# Designing a minibinder for a putative acetyltransferase from Pseudescherichia vulneris

Target sequence: MELHSERLILRKVKRSDLNDLFRIYGDPATNRFNPAGPHPDIIHSRTVLDGWLEHWQTQGFGNWAVSRADRPDEIVGFGGIRIVQYDTLTINNLGYRLAVAAWGQGYATEFASTALHYGFDALKLDEVSAMVRKNHTASQKVLSKCGLEFVREVHDVKDAPPSLLYTLKRSRYRSKDR

Starting binder sequence: MLAELDDPDLSPYEREFIRVLLDNYDEVRAAGGDLGTFFRNLDWMVERGYRRSPAMRAAVEKVRRLLERLERRR

In silico complex, binder last:
């Protein structure tokens, strides 16, 4: 199954995506704002990918491999909606990471909008949330452009500054429909 | 199993690392994936991903040489 936007193709992650996942998530250049840092090696990336595959299997939704429609064989990023628990908080978490070469072209917003549309219309999720670092203003702008609103701070990483919780409810998404 | 994994100079971590790369190669081939991209990703690991880890770079280069020999057979 594939999702399409104007310029992007989203398909379910596959086991064969491992090297592309490590290339993007293991690149120090793309991890400046990630408190966990880049993936330290491909073995870590395998563990992450196995978790993404398991999420698809158990939940019926999850992370996508993202490519440009005019270059469908070239993965430029990963992301999607996954169930995540932070302490006592359980959310449908929207997350994504794009290769540096894909930055600055509106692809993050285009991806996020496509994933939200799928989450609300196909999956009938009641609410989608995202956690973003205070100093990551570009990600905050993407979330705001997609209609997510700041709710509160969350202490999701021990000994790190809190993250910002953004949320969009399906009722508000549908009232904004175009 | 692959004889290259029997190298006594490999740490357990290096051996698992090599196994992961070889398994991914098999997955890409089984999926009909682009081997050109696979080898370019190995180049990225040597040049960028493991730039400051000579042992890991050597392990990637070992895998690359092995797989290049296998593909040349074709």
């Amino acid at each position: 199954m594939e999702l399409h936007s104007e310029r992007l193709i989203l398909r379910k992650v596959k086991r064969s995506d491992l090297n592309d996942l490590f290339r993007i998530y293991g690149d120090p250049a793309t991890n400046r704002f990630n408190p966990a840092g880049p993936h330290p090696d491909i073995i870590h990336s395998r563990t992450v990918l196995d978790g993404w595959l398991e999420h698809w299997q158990t939940q019926g939704f999850g992370n996508w491999a993202v490519s440009r429609a005019d270059r469908p064989d070239e993965i430029v990023g990963f992301g999607g909606i996954r169930i995540v628990q932070y302490d006592t908080l359980t959310i449908n978490n929207l997350g994504y990471r794009l290769a540096v070469a894909a930055w600055g072209q509106g692809y993050a917003t285009e991806f996020a909008s496509t994933a939200l549309h799928y989450g609300f219309d196909a999956l009938k999720l009641d609410e989608v949330s995202a956690m973003v670092r205070k100093n990551h203003t570009a990600s905050q702008k993407v979330l705001s452009k997609c209609g997510l609103e700041f709710v509160r701070e969350v202490h999701d990483v021990k000994d790190a500054p809190p993250s910002l919780l953004y949320t969009l409810k399906r009722s508000r998404y549908r009232s904004k429909d175009r | 199993m692959l004889a290259e994994l029997d190298d006594p100079d490999l740490s357990p971590y290096e051996r698992e690392f090599i196994r992961v790369l070889l398994d991914n190669y098999d997955e890409v081939r089984a999926a009909g994936g682009d081997l050109g991209t696979f080898f370019r990703n190995l180049d990225w690991m040597v040049e960028r991903g493991y730039r400051r880890s000579p042992a890991m770079r050597a392990a990637v280069e070992k895998v690359r040489r092995l797989l290049e020999r296998l593909e040349r057979r074709r």

Every structure and effect described here comes from computation, not measurement.

## Candidate 1

What happens when the starting binder's second helix takes two edits, tryptophan 44 to phenylalanine and tyrosine 50 to leucine?

Prediction: Binding is weaker. Trp44 normally lies against target Phe22, Arg23, Gly26 and Asp27, while Tyr50 touches target Phe22 and Asp41 and hydrogen-bonds to the Ile42 backbone. The smaller replacements probably cover this patch less well, but no reliable bound structure emerges, and neither edit can be blamed alone.

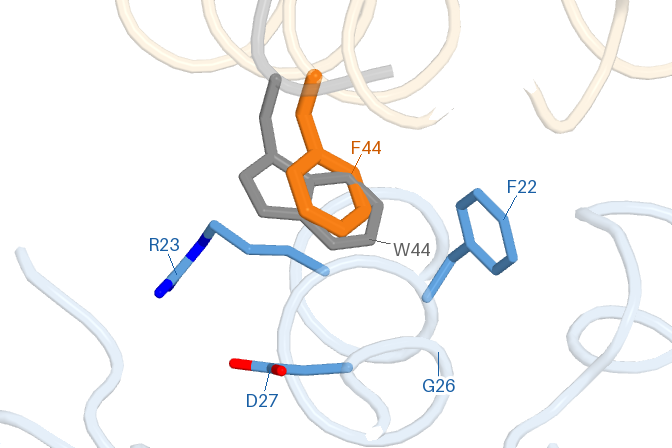
Tryptophan 44 to phenylalanine near target Phe22, Arg23, Gly26 and Asp27, with the old side chain gray, the new one orange and target residues blue. These views use one predicted model apiece and draw its polar contacts as dashes; the text counts only contacts that most of the models share.

## Candidate 2

How does the starting binder respond to changing arginine 48 to tyrosine, in helix 2?

Prediction: The candidate ranks worse. Arg48 forms a salt bridge with target Asp27, which neutral tyrosine cannot reproduce. Losing that pairing is a plausible cause, although the candidate's placement is uncertain.

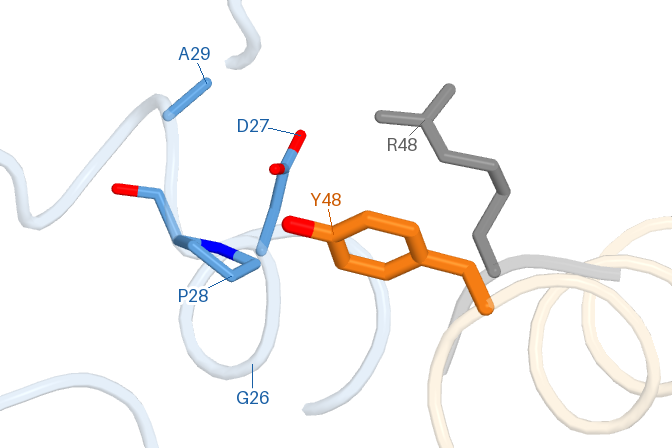
Arginine 48 to tyrosine beside target Gly26, Asp27, Pro28 and Ala29.

## Candidate 3

What follows from changing alanine 31 to aspartate in the binder's first helix?

Prediction: The edit is expected to enhance affinity greatly. Alanine only grazes target Ser16, whereas aspartate hydrogen-bonds to it and forms a salt bridge with target Lys14. A carboxylate seems well matched to this polar, positively charged spot. Binder Glu27 also gains a salt bridge with target Arg15, while binder Phe38 eases away from target Asn19. This candidate becomes the running best.

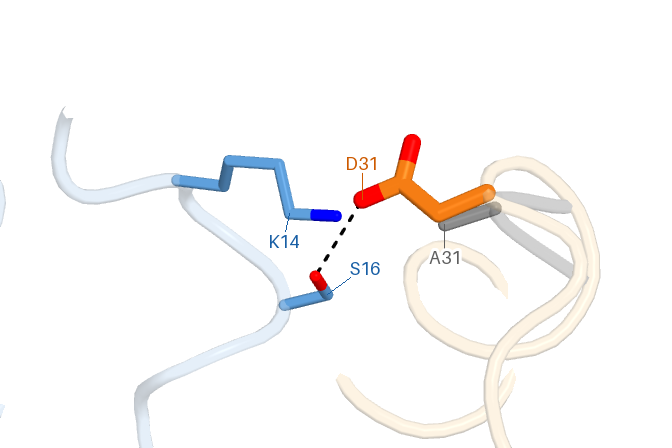
Alanine 31 to aspartate with target Lys14 and Ser16.

## Candidate 4

What is the effect of asparagine 24 to tryptophan, in helix 1 of the running best?

Prediction: Binding is much weaker. Asn24 rests on target Leu18 and hydrogen-bonds to target Asn19. The large indole may not fit where the small amide does, though no dependable structure shows its contacts.

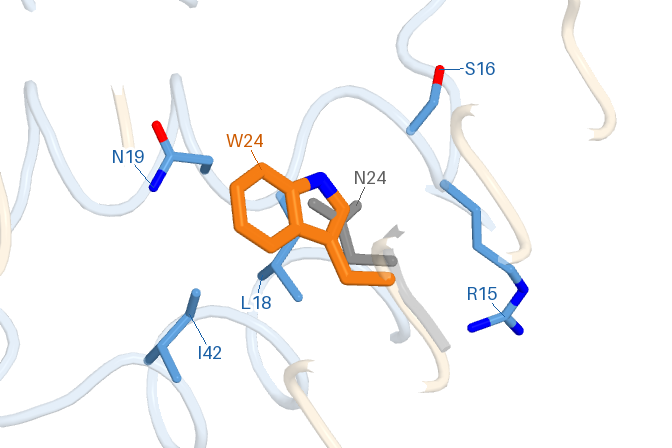
Asparagine 24 to tryptophan among target Arg15, Ser16, Leu18, Asn19 and Ile42.

## Candidate 5

How does valine 28 to serine, also in the binder's first helix, compare with the running best?

Prediction: The modelled interface deteriorates. Valine sits against target Ser16, which the smaller serine hardly reaches. Binder Asp31 gains packing against target Lys14, apparently too little to compensate.

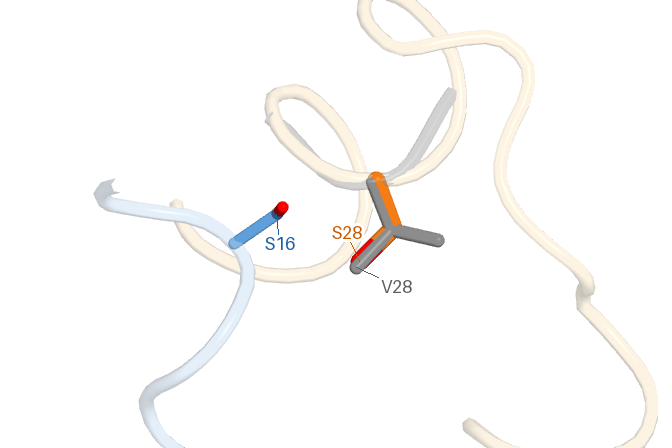
Valine 28 to serine next to target Ser16.

## Candidate 6

What if the binder combines arginine 19 to methionine in helix 1 with tryptophan 44 to glutamate in helix 2?

Prediction: This is a far poorer predicted binder, with no trustworthy bound arrangement. Arg19 has no lasting target contact, so suspicion falls on position 44. Glutamate removes the broad ring covering target Phe22, Arg23 and Gly26 and could bring negative charge near target Asp27. Still, the two effects are not separated.

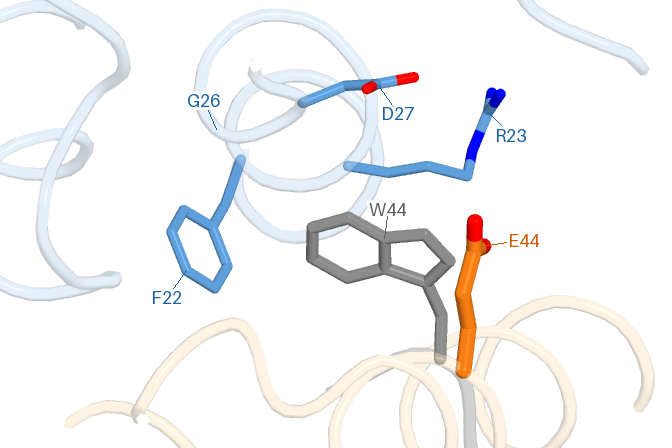
Tryptophan 44 to glutamate near target Phe22, Arg23, Gly26 and Asp27.

## Candidate 7

Where does phenylalanine 17 to lysine, in helix 1, leave the binder?

Prediction: It ranks far better. Phenylalanine touches only target Ile42, while lysine lies along Asp41, Ile42 and Ile43. Its flexible carbon chain probably follows the isoleucines more closely, and its charge may suit Asp41, although no salt bridge appears. The gain comes even as binder Glu27 loses its salt bridge with target Arg15. Lys17 joins Asp31 in the running best.

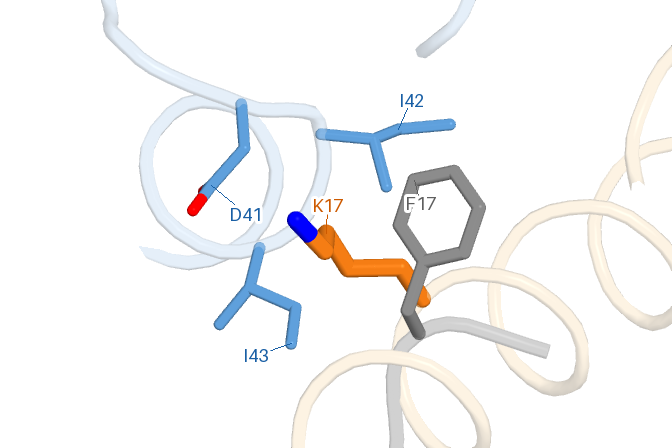
Phenylalanine 17 to lysine with target Asp41, Ile42 and Ile43.

## Candidate 8

How does the binder fare with glutamate 16 to lysine in helix 1 and tyrosine 50 to phenylalanine in helix 2?

Prediction: The pair is expected to reduce affinity sharply. Lacking the hydroxyl, Phe50 stays on target Phe22 but loses the Asp41 contact and the hydrogen bond to the Ile42 backbone. Lys16 touches target Ile43 as glutamate does, but puts positive charge near target Arg46. Either edit could be responsible, and the return of binder Glu27's salt bridge with target Arg15 does not rescue the candidate.

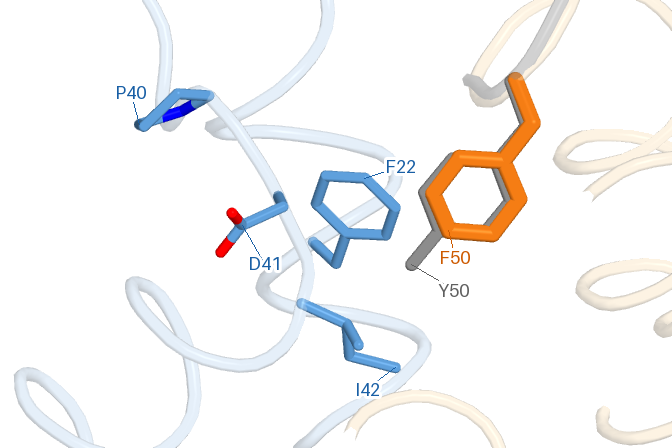
Tyrosine 50 to phenylalanine beside target Phe22, Pro40, Asp41 and Ile42.

## Candidate 9

What comes of asparagine 24 to glutamine in the binder's first helix, together with leucine 66 to tyrosine in its third?

Prediction: The modelled interface improves. One carbon longer than asparagine, glutamine trades the hydrogen bond with target Asn19 for one with the Arg15 backbone, and nestles against Ser16, Leu18 and Asn19. Binder position 66 makes no persistent target contact before or after. Gln24 is thus the likelier contributor, though it is not tested alone. Both edits enter the running best.

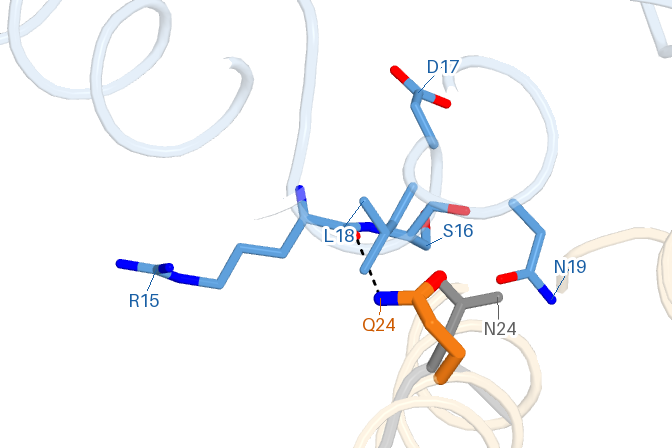
Asparagine 24 to glutamine along target Arg15, Ser16, Asp17, Leu18 and Asn19.

## Candidate 10

What does changing binder lysine 17 back to phenylalanine do in this setting?

Prediction: Binding is much weaker. The ring keeps target Ile42 but gives up Asp41 and Ile43. This mirrors candidate 7 and supports the idea that lysine's wider reach matters.

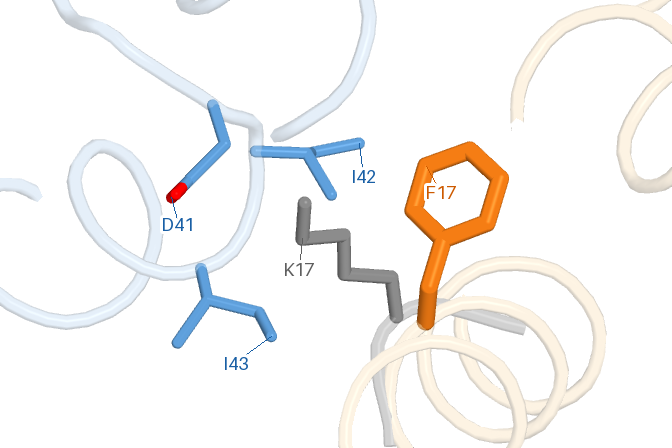
Lysine 17 to phenylalanine with target Asp41, Ile42 and Ile43.

## Candidate 11

What results from binder tyrosine 13 to leucine in helix 1, plus phenylalanine 38 to serine in helix 2?

Prediction: The candidate ranks far worse. Tyr13 hydrogen-bonds to target Asp41 and leans on it and Ile43, while leucine merely brushes Ile43. Ser38 loses phenylalanine's faint contact with target Asn19, and binder Asn41 gains packing on target Asp20. The lost tyrosine contacts might matter, but so might removing a large nonpolar residue that could brace the binder's helices.

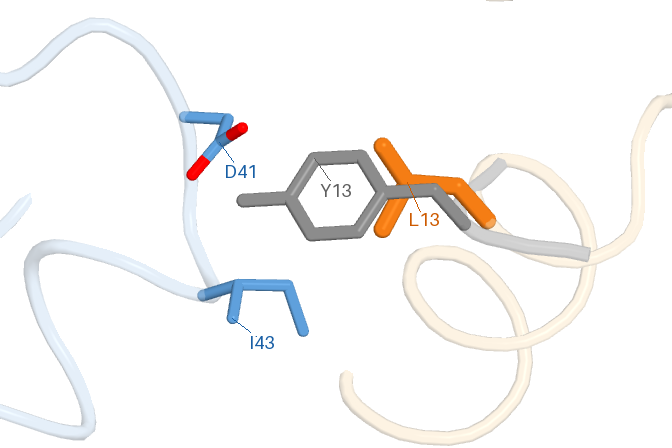
Tyrosine 13 to leucine near target Asp41 and Ile43.

## Candidate 12

How does valine 20 to threonine, in the binder's first helix, affect the complex?

Prediction: A large drop in affinity is expected. Val20 presses against target Ile42. Threonine has nearly the same shape but swaps a methyl for a hydroxyl, which is probably costly to bury against a nonpolar side chain. The candidate's own placement is unreliable.

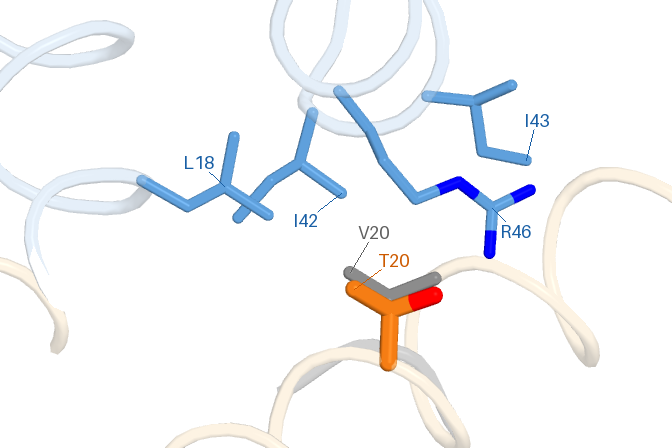
Valine 20 to threonine, laid onto the earlier design's pose, with target Leu18, Ile42, Ile43 and Arg46.

## Candidate 13

What if binder aspartate 31 to glutamine, in helix 1, accompanies tyrosine 50 to asparagine, in helix 2?

Prediction: The modelled interface deteriorates markedly. Gln31 still touches target Ser16 but loses aspartate's hydrogen bond and charge. Asn50 keeps none of tyrosine's contacts with target Phe22, Asp41 and Ile42. Binder Phe38 settles back on target Asn19, but both edits remove interactions, and their shares of the loss are unknown.

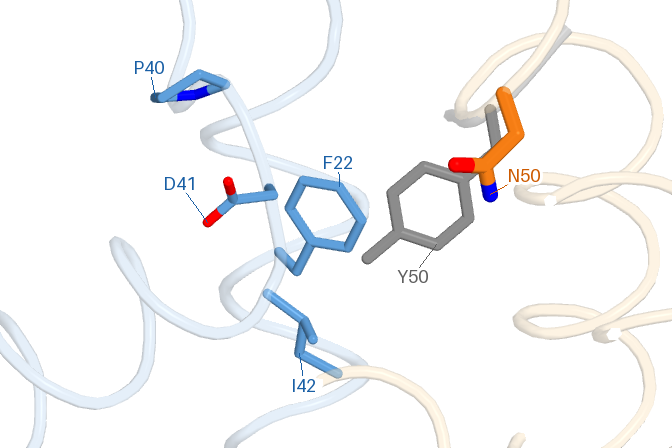
Tyrosine 50 to asparagine beside target Phe22, Pro40, Asp41 and Ile42.

## Candidate 14

How does tryptophan 44 to tyrosine, alone in the binder's second helix, compare with the running best?

Prediction: It makes a much poorer predicted binder. Of tryptophan's target partners, Phe22, Arg23, Gly26 and Asp27, tyrosine retains only Arg23. Binder Tyr50 also loses its packing and its hydrogen bond to the target backbone. The broad indole therefore seems to seat this whole end of the helix, consistent with candidates 1 and 6.

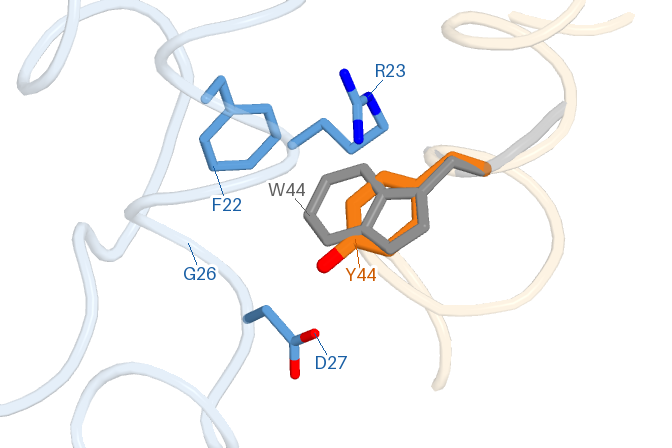
Tryptophan 44 to tyrosine near target Phe22, Arg23, Gly26 and Asp27.

## Candidate 15

What is the effect of tyrosine 13 to asparagine, in the binder's first helix?

Prediction: Binding is about the same, and the running best keeps Tyr13. Asparagine loses the hydrogen bond and packing with target Asp41 and only skims Ile43, so the contacts do not explain the result. They appear dispensable, which suggests that candidate 11 suffers from Ser38 or from something particular to leucine.

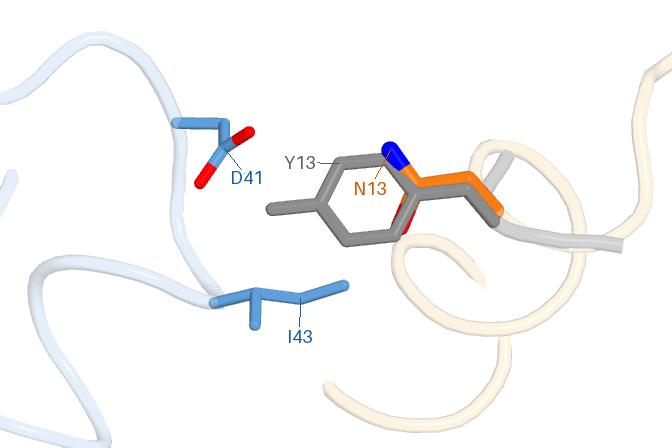
Tyrosine 13 to asparagine with target Asp41 and Ile43.

## Candidate 16

What follows from glutamine 24 to tyrosine, in helix 1 of the running best?

Prediction: The candidate ranks much worse and has no convincing bound structure. Gln24 hydrogen-bonds to the target Arg15 backbone and fits against Ser16, Leu18 and Asn19. As with tryptophan here, a rigid aromatic ring is probably too bulky for a site that accepts amides.

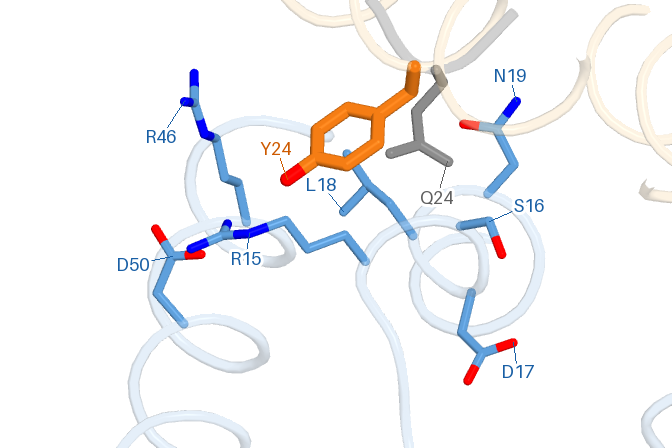
Glutamine 24 to tyrosine among target Arg15, Ser16, Leu18, Asn19, Arg46 and Asp50.

## The overall best design

Candidate 9 ranks far better than the starting binder, and its interface is predicted with confidence. It carries phenylalanine 17 to lysine, asparagine 24 to glutamine, alanine 31 to aspartate and leucine 66 to tyrosine.

Final binder sequence: MLAELDDPDLSPYEREKIRVLLDQYDEVRADGGDLGTFFRNLDWMVERGYRRSPAMRAAVEKVRRYLERLERRR

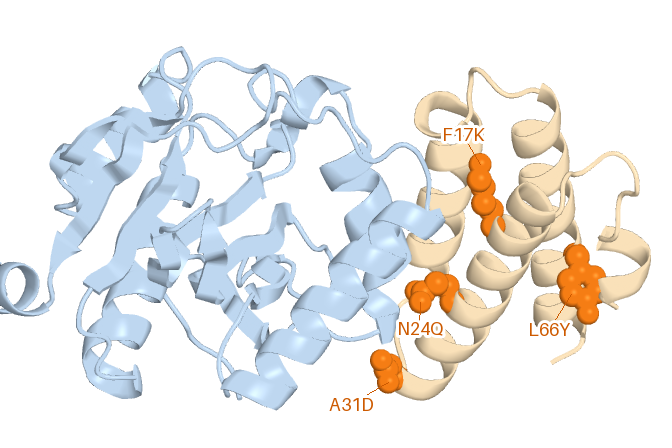
The final complex, with the target pale blue, the binder pale orange and side chains that differ from the start as orange spheres.

## What the target wants from a binder

On the binder's first helix, the predictions favor lysine at 17 along target Asp41 to Ile43, nonpolar valine at 20 against target Ile42, an amide at 24 reaching the target Arg15 to Asn19 stretch, and aspartate at 31 by target Ser16. Valine is preferred to serine at 28, while position 13 tolerates asparagine.

On the second helix, they favor tryptophan at 44 across target Phe22 to Asp27, and arginine over tyrosine at 48, although its salt bridge is absent from the final model. Tyrosine at 50, which bonds to the target Ile42 backbone, looks worth keeping, but is only ever edited in pairs. Binder Asn41 and Met45 also meet the target around Asn19 and are untested.

The predictions argue against phenylalanine at binder position 17, a hydroxyl at 20, aromatic bulk at 24 and a smaller side chain at 44.